Side-chain swaps in an antibody Fv modelled against a Lachnospiraceae carrier domain-containing protein

The target was a carrier domain-containing protein from Lachnospiraceae, possibly a single domain of it, with this sequence (its residues carry no prefix): MKIYDFLLEKFIEMGFQEQELLGKEEFYELNLSSLEKVDLILAIQEKYGVTLELAELESMNIDTLEKYISRRE

The starting Fv, with heavy (H:) and light (L:) chains each numbered sequentially, was: VH: QVQLVQSGAEVKKPGASVKVSCKASGYTFTFRSMHWVRQAPGQGLEWMGRINPRNGGAKYAPRLQDRVTMTRDTSTSTVYMELSSLRSEDTAVYYCASKYRGRDYWGQGTTVTVSS VL: DVVMTQSPLSLPVTLGQPASISCKSSQSLVNSYGITFLNWFQQRPGQSPRRLIYQASDRSPGVPDRFSGSGSGTDFTLKISRVEAEDVGVYYCLQHFNQQPLFGQGTRLEIK

Co-folded model of the target and the binder:
Amino acid sequence: MKIYDFLLEKFIEMGFQEQELLGKEEFYELNLSSLEKVDLILAIQEKYGVTLELAELESMNIDTLEKYISRRE
Amino acid sequence: QVQLVQSGAEVKKPGASVKVSCKASGYTFTFRSMHWVRQAPGQGLEWMGRINPRNGGAKYAPRLQDRVTMTRDTSTSTVYMELSSLRSEDTAVYYCASKYRGRDYWGQGTTVTVSS
Amino acid sequence: DVVMTQSPLSLPVTLGQPASISCKSSQSLVNSYGITFLNWFQQRPGQSPRRLIYQASDRSPGVPDRFSGSGSGTDFTLKISRVEAEDVGVYYCLQHFNQQPLFGQGTRLEIK
């Protein structure tokens, strides 16, 4: 599974539709709950061995997060 | 189609308060922050703050934080911006704005005139 | 306390010629992951603002490729390769480092 497809799957589980992510808005604009952010960080760590802080995640979008993971896995 | 529709123009005296509404349609209201930006006549843009409609939490520009309050009503998909202790320099067009699917959507603007 | 400075504040340009607008920040707008928190907005006369560029260099959907953004750290540039009549308006840079937006003063672009 490509990193993008993994990330997309996680956002769909949160209740987003795919088209809501195509605009590449930063995650702080998407109003994720604290639990959703923590769950995403943990899922990335488990799948790819990559560590993220909450504040770092909020400043990313799906494309920059995909690049961040791909550079560090 | 995304639309942001704001309440009408207001004329206020110094020391009063104004409450501007912004009704959103065409997207899931709670999944996007709503920003407020104002523009005084002949001046540049000033970011005032944003509200998270999902939980009602707001963040304000430090210059305005003592006088601005943002709220929302999820049942009507409407955000509100209230500015208190109005001064003549608060005369401006007030915009709500949101980002959705890579585009910015702006309300039509609400002119607030503060005159003695 | 970030300070944003645009130059020039007024930019008369001959139709069909290039235009260049500078935006300088008192602090770096690039985080430790290489993400740049600088956007460019256009406001045509009588209209609400429109985002042209996000992350210093990425064009928003529907923005013509004659608009380009560049820069690093503290110094940013918006270029228009060939100015058209519809480009008249005011251009703003916006920094949003630490999720607290601040606009530059604006650059008024006019056809001379």
């Amino acid at each position: 599974m490509k990193i993008y497809d993994f990330l997309l799957e996680k956002f769909i589980e949160m209740g987003f539709q795919e088209q809501e992510l195509l605009g590449k808005e930063e995650f702080y604009e998407l109003n994720l709950s604290s639990l959703e952010k923590v769950d995403l960080i943990l899922a990335i760590q488990e799948k790819y061995g990559v560590t993220l802080e909450l504040a770092e995640l909020e400043s990313m979008n799906i494309d920059t997060l995909e690049k961040y993971i791909s550079r560090r896995e | 189609q995304v639309q942001l529709v704001q309440s009408g123009a207001e004329v206020k005296k110094p020391g009063a308060s104004v409450k501007v509404s912004c009704k959103a349609s065409g997207y899931t209201f709670t999944f996007r922050s709503m920003h407020w930006v104002r523009q005084a006549p002949g001046q540049g843009l000033e970011w005032m703050g944003r509200i998270n409609p999902r939980n009602g939490g707001a963040k304000y520009a430090p210059r305005l934080q003592d006088r601005v309050t943002m709220t929302r009503d999820t049942s009507t998909s409407t955000v509100y911006m209230e500015l208190s202790s109005l001064r003549s320099e608060d005369t401006a067009v007030y915009y709500c704005a949101s980002k959705y699917r890579g585009r910015d959507y702006w309300g039509q603007g609400t002119t607030v005139t503060v005159s003695s | 306390d970030v300070v944003m400075t645009q130059s020039p504040l007024s930019l008369p340009v001959t139709l069909g010629q290039p235009a260049s607008i500078s935006c300088k920040s008192s602090q770096s707008l690039v985080n430790s992951y290489g993400i740049t928190f600088l956007n460019w907005f256009q406001q045509r006369p009588g209209q609400s603002p429109r985002r042209l560029i996000y992350q210093a260099s990425d064009r928003s959907p529907g923005v013509p490729d004659r608009f380009s953004g560049s820069g690093s750290g503290t110094d940013f540039t918006l270029k228009i390769s060939r100015v058209e009549a519809e480009d008249v308006g005011v251009y703003y840079c916006l920094q949003h480092f630490n999720q607290q937006p601040l606009f530059g003063q604006g650059t008024r672009l006019e056809i001379k």

All structures and binding outcomes here were computed, and none was measured in an assay.

The first mutant swapped H:Gly102 to Thr in CDR-H3, and the verdict was reduced predicted binding. The glycine backbone had hydrogen-bonded to Glu25, in a target loop, whereas the mutant could not be placed on the target with confidence. A branched side chain may have crowded this close approach or disfavored a backbone shape open to glycine. The starting design remained the incumbent, the best design so far.

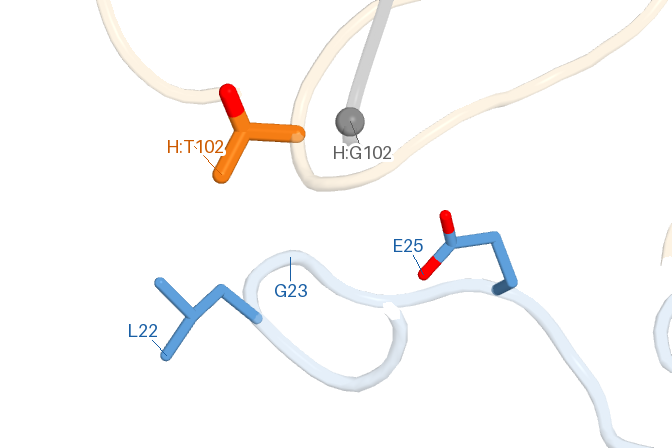
H:Gly102 to Thr near target Leu22, Gly23 and Glu25, with the old side chain in gray, the new one in orange and target residues in blue. Only one of the repeated predictions is pictured each time, with dashes for its possible hydrogen bonds; only those that persist from model to model count as bonds in the text.

The mutant carrying H:Lys99 to Tyr, also in CDR-H3, showed a loss in predicted affinity. Lysine had rested against Glu25 and Glu29 and formed a salt bridge with the latter. Tyrosine gave no reliable model of the complex, possibly because its wide, rigid ring did not fit where a flexible chain had. Lysine was retained.

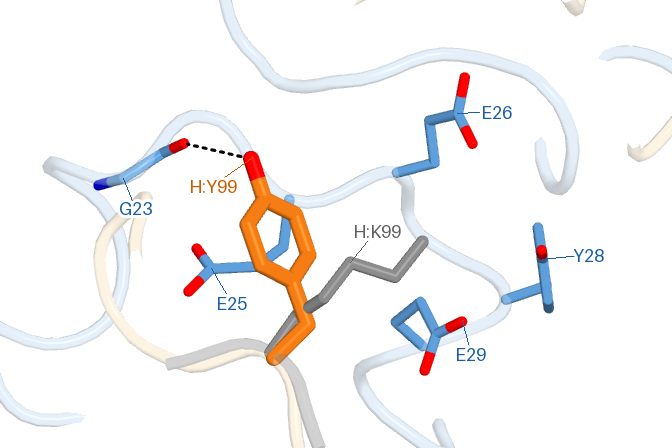
H:Lys99 to Tyr, with target Glu25, Glu26, Tyr28 and Glu29.

Swapping H:Arg103 to Asn left the incumbent's modelled grip about unchanged. This CDR-H3 arginine had only grazed Glu25, and asparagine made no lasting contact. The charge apparently contributed little from the edge of the site, and the swap was not adopted.

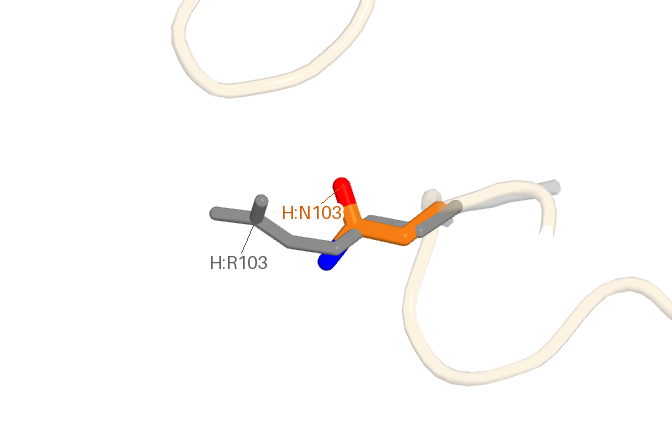
H:Arg103 to Asn, with no target residue near enough to be drawn.

With L:Gln99 changed to Trp in CDR-L3, the binder was expected to bind less readily. Glutamine had lain against Tyr28 and hydrogen-bonded to Glu58, both in target helices. The tryptophan mutant had no dependable bound position, suggesting that the large indole was a poor substitute for a slim polar side chain. Glutamine stayed.

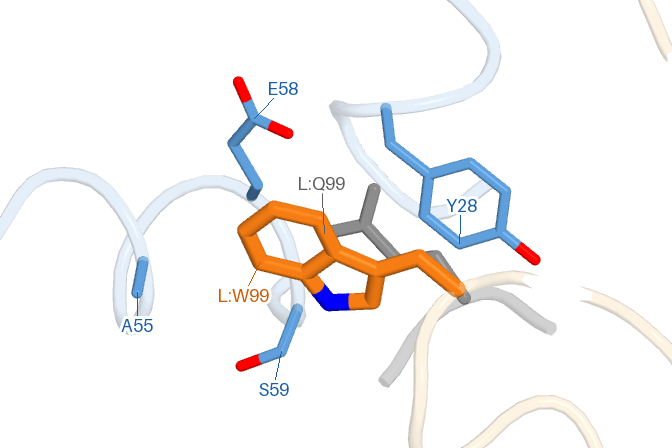
L:Gln99 to Trp, with target Tyr28, Ala55, Glu58 and Ser59.

Against the incumbent, H:Ser33 to Tyr in CDR-H1 was predicted to make a far poorer binder. Serine had hydrogen-bonded to Asn31 and paired its backbone with that of Glu29, while the mutant yielded no trustworthy complex. Backbone pairing brings two chains very close, which probably left no room for a ring. The swap was discarded.

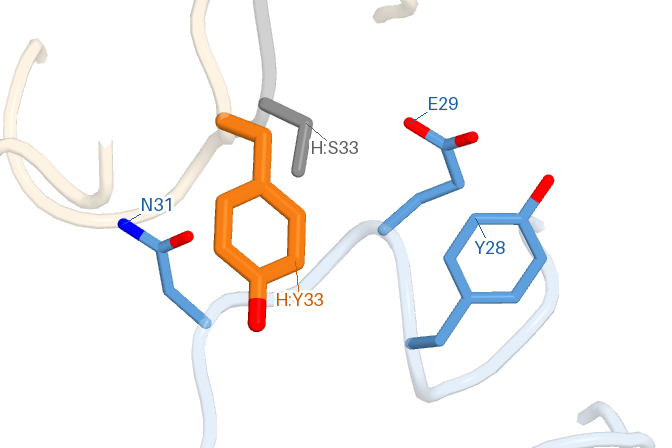
H:Ser33 to Tyr, with target Tyr28, Glu29 and Asn31.

The verdict on H:Phe31 to Arg, in CDR-H1, was greatly improved predicted binding. Phenylalanine had simply packed against target Phe16. Arginine preserved that packing, hydrogen-bonded to the backbones of Met14 and Asn31, and formed a salt bridge with Glu36, although H:Arg54 stopped packing against Asn31. Its long stem seemed to replace the ring while its charged tip reached polar groups that phenylalanine could not use. This mutant became the incumbent.

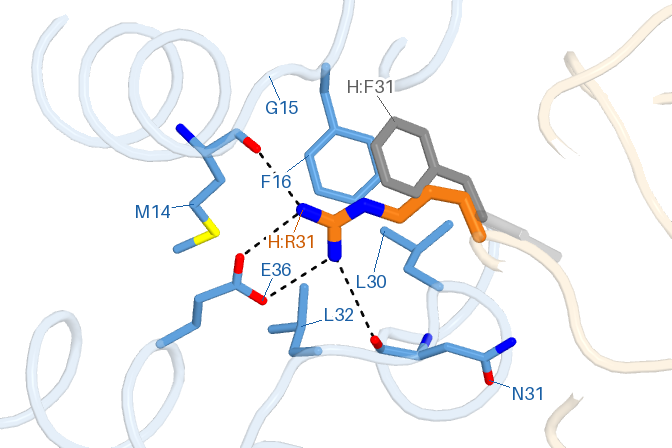
H:Phe31 to Arg, with target Met14, Phe16, Asn31 and Glu36.

The mutant with L:Ile35 to His, in CDR-L1, showed a gain in predicted affinity. In the incumbent, isoleucine had packed only against Thr64. Histidine hydrogen-bonded to Glu26 and Thr64 and lay against both, as well as Asn61. Nearby, L:His96 gained packing with Glu26 and a hydrogen bond to Tyr28. A compact ring able to donate and accept hydrogen bonds evidently suited this polar patch, and the swap was carried forward.

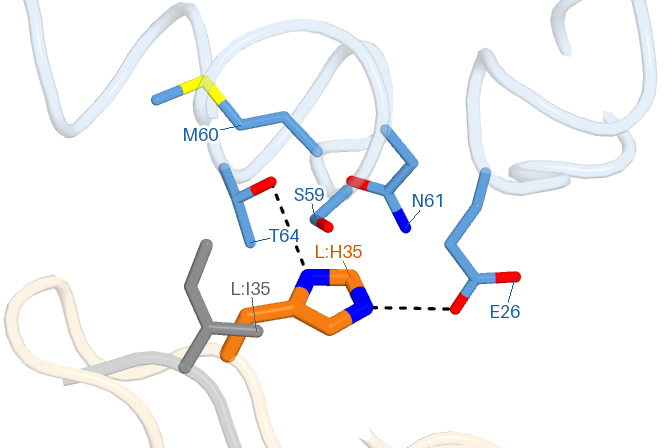
L:Ile35 to His, with target Glu26, Asn61 and Thr64.

Introducing H:Arg31 to Val into the incumbent greatly loosened its modelled grip. Arginine had been engaging the Met14 backbone, Phe16 and Glu36, and with valine the binding mode became uncertain. A short, nonpolar branch presumably lacked both the reach and the chemistry for these partners. Arginine was kept.

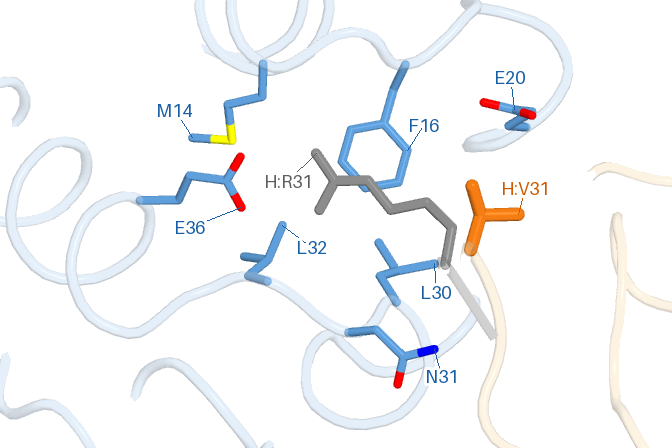
H:Arg31 to Val, with target Met14, Phe16 and Glu36.

After the swap of L:His35 to Leu, the binder was expected to bind less readily. Leucine still packed against Glu26 and Thr64, but it could hydrogen-bond to neither and lost touch with Asn61. Like the earlier isoleucine, it suggested that nonpolar packing alone made incomplete use of this patch. Histidine remained.

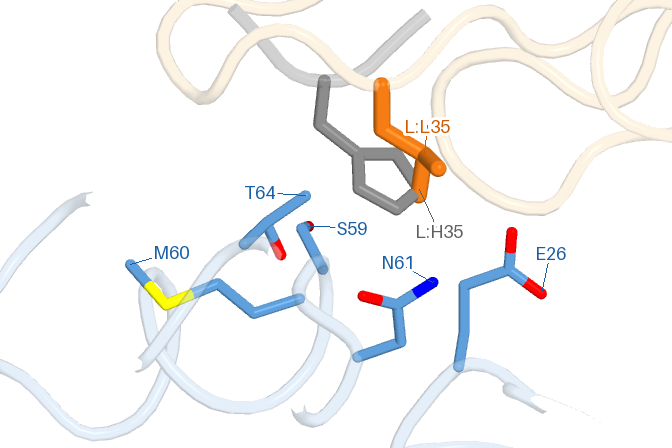
L:His35 to Leu, with target Glu26, Asn61 and Thr64.

Relative to the incumbent, the framework swap L:Tyr54 to Ser was predicted to leave binding about the same. The tyrosine had leaned on Lys24, whereas serine made no consistent contact, and L:His35 picked up packing with Met60. The Lys24 contact was either minor or offset by that gain. The incumbent stood.

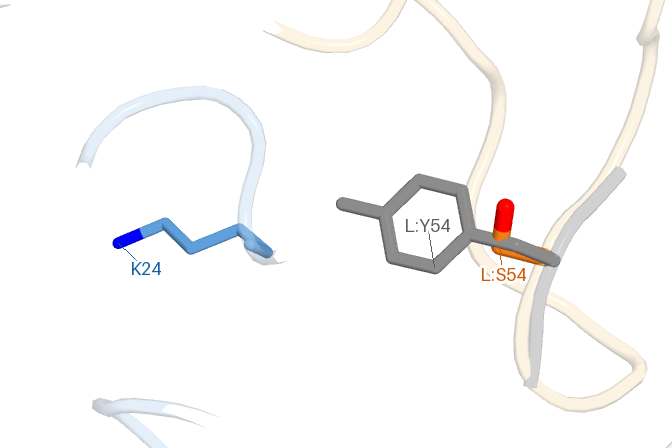
L:Tyr54 to Ser, with target Lys24.

For H:Arg103 to Val, the verdict was essentially unchanged predicted binding. Valine, like arginine, merely brushed Glu25, and H:His35 gained packing against Glu29 without evident benefit. Charged, polar and nonpolar residues had now performed alike at H:103, consistent with a peripheral position. The swap was not kept.

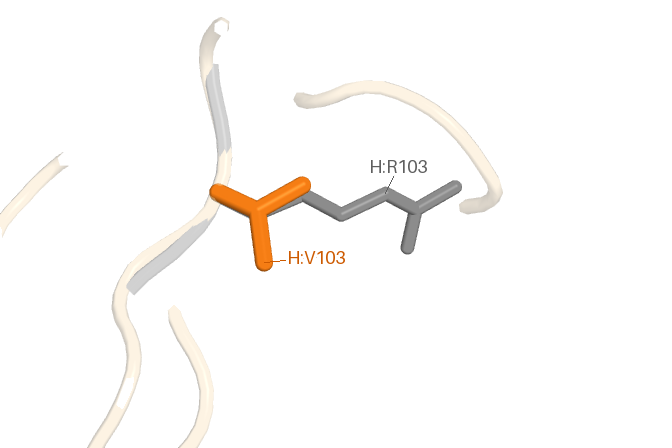
H:Arg103 to Val, with no target residue within drawing range.

The double mutant combining H:Lys99 to Leu with L:Tyr54 to Phe showed a gain in predicted affinity. Leucine gave up the salt bridge to Glu29 but packed against both Glu25 and Glu29, where lysine in the incumbent had packed only against Glu29. Phenylalanine lay on Lys24 as tyrosine had. H:His35 also gained packing with Glu29, and H:Arg101 with Glu20. Leucine may have fitted well against the glutamates' nonpolar stems, but neither swap was tested alone, so neither could be credited. Both entered the incumbent.

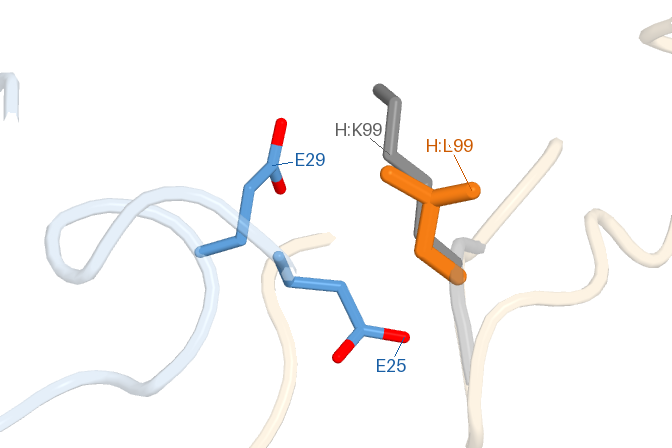
H:Lys99 to Leu, with target Glu25 and Glu29.

Introducing H:Arg31 to Tyr together with H:Leu99 to Met loosened the incumbent's modelled grip. Tyrosine kept the hydrogen bond to the Met14 backbone and the packing on Phe16, but had no charge to pair with Glu36. Methionine retained contact with Glu25 and lost Glu29. In addition, H:Arg32 exchanged its salt bridge with Glu20 for a hydrogen bond to that residue's backbone. Either swap could have caused the decline, and both were dropped.

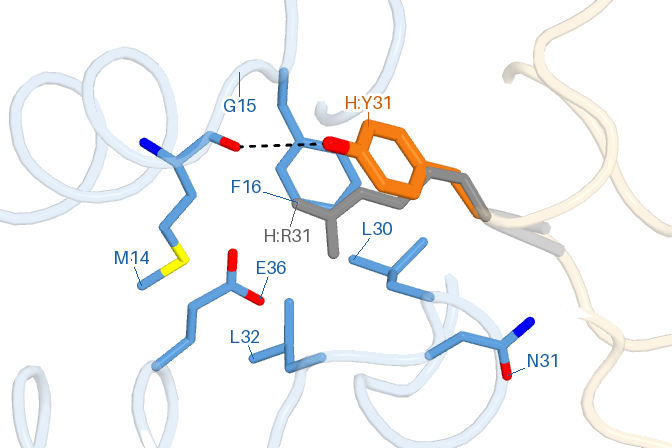
H:Arg31 to Tyr, with target Met14, Phe16 and Glu36.

With H:Ser33 changed to Lys, the binder was expected to bind far less readily. Lysine kept serine's hydrogen bonds to Asn31 and the Tyr28 backbone and added packing on Tyr28, but the backbone pairing with Glu29 disappeared. H:Arg50 gained a hydrogen bond to Tyr28, while packing was lost between H:His35 and Glu29, L:His35 and Asn61, and L:His96 and Glu26. Losses across both chains suggested that the long side chain had shifted the whole interface. Serine was retained.

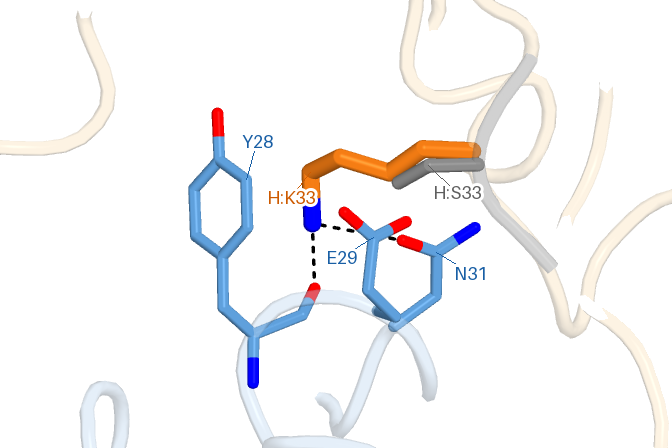
H:Ser33 to Lys, with target Tyr28, Glu29 and Asn31.

Against the incumbent, H:Ser33 to Asn was predicted to give a roughly equal binder. Asparagine also lost the backbone pairing with Glu29, but it packed against and hydrogen-bonded to that residue in its own way, and kept the bonds to Asn31 and the Tyr28 backbone. H:His35 no longer packed on Glu29, nor H:Arg50 on Tyr28. Set beside tyrosine and lysine, this implied that a small polar residue mattered more than the exact bonding pattern. The incumbent was unchanged.

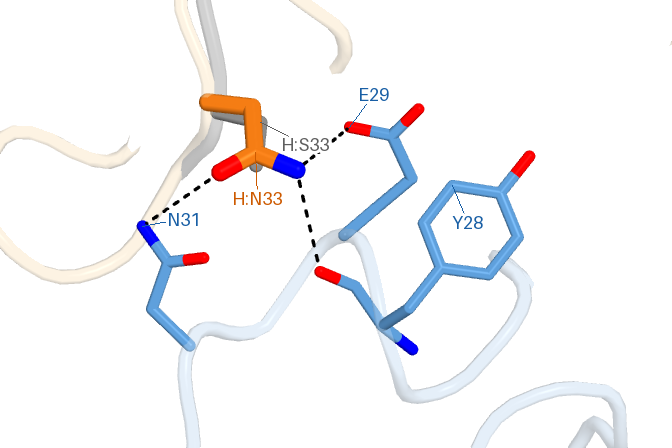
H:Ser33 to Asn, with target Tyr28, Glu29 and Asn31.

The verdict on L:His35 to Tyr was greatly reduced predicted binding. Tyrosine still hydrogen-bonded to Glu26 and packed against Glu26 and Thr64, but lost the hydrogen bond to Thr64 and the contact with Asn61. L:His96 also lost its packing on Glu26. The longer side chain may have fitted poorly, although the contacts did not fully explain why it fared so much worse than histidine when leucine had cost less. The swap was rejected.

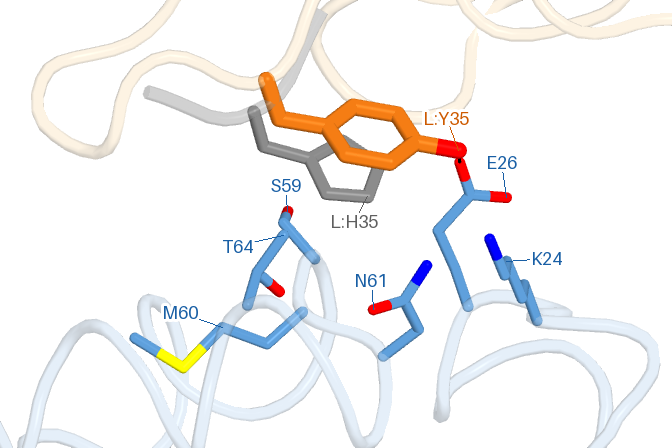
L:His35 to Tyr, with target Glu26, Asn61 and Thr64.

The double mutant combining H:Arg31 to Ile with H:Arg54 to Gly, in CDR-H2, showed a large loss in predicted affinity. Isoleucine lost Met14, Phe16 and Glu36 and only skimmed Glu20, Glu29, Leu30 and Asn31. Glycine replaced none of the contacts of H:Arg54, which had packed on Asn31, hydrogen-bonded to its backbone and formed a salt bridge with Glu36. H:Arg32 lost its salt bridges to Glu20 and Glu25, and H:Tyr100 its packing on Glu20. Removing both arginines probably unseated this acidic side of the interface, though their shares could not be separated. Neither swap was kept.

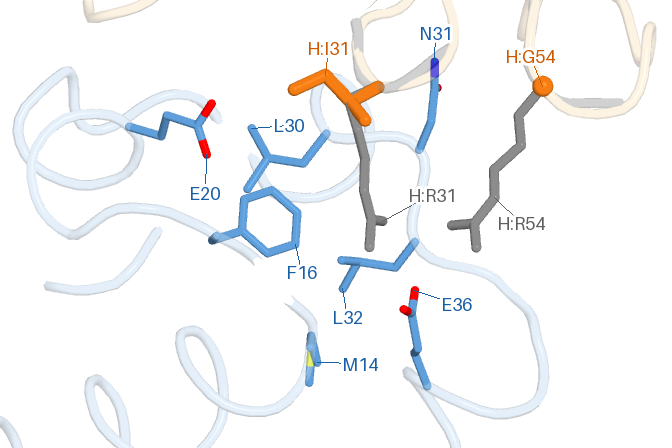
H:Arg31 to Ile and H:Arg54 to Gly, with target Met14, Phe16, Asn31 and Glu36.

The best design overall carried H:Phe31 to Arg, H:Lys99 to Leu, L:Ile35 to His and L:Tyr54 to Phe. It was predicted to bind far better than the starting Fv, and its interface was modelled with confidence. Its sequence was: VH: QVQLVQSGAEVKKPGASVKVSCKASGYTFTRRSMHWVRQAPGQGLEWMGRINPRNGGAKYAPRLQDRVTMTRDTSTSTVYMELSSLRSEDTAVYYCASLYRGRDYWGQGTTVTVSS VL: DVVMTQSPLSLPVTLGQPASISCKSSQSLVNSYGHTFLNWFQQRPGQSPRRLIFQASDRSPGVPDRFSGSGSGTDFTLKISRVEAEDVGVYYCLQHFNQQPLFGQGTRLEIK

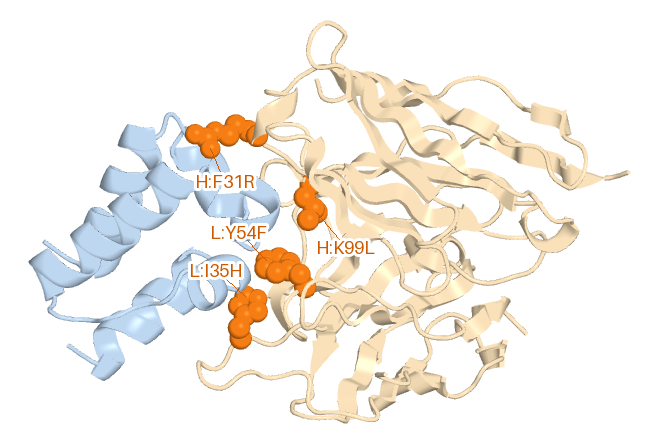
The whole final complex, with the target in pale blue, the binder in pale orange and the side chains that differ from the start as orange spheres.

Taken together, the predictions favored a binder that met this acidic surface with long, positive side chains in the heavy chain and compact polar ones where space was tight. The clearest preference was for arginine at H:31, which joined packing on Phe16 to a hydrogen bond with the Met14 backbone and a salt bridge with Glu36. H:Arg54 shared Glu36, and H:Arg32 paired with Glu20 and Glu25, although neither was varied alone. At L:35, histidine was favored for bridging Glu26 and Thr64 while touching Asn61. Position H:33 called for a small polar residue, serine or asparagine, against Tyr28, Glu29 and Asn31. Glycine at H:102 and glutamine at L:99 each outperformed the bulkier replacement tried.

Not every acidic target residue needed a countercharge: leucine at H:99 lay against Glu25 and Glu29 in the best design, alongside phenylalanine at L:54, and H:103 was indifferent to the swaps tested. The predictions disfavored short nonpolar branches at H:31, long or aromatic side chains at H:33, large rings at H:99 and L:99, and aliphatic residues or tyrosine at L:35.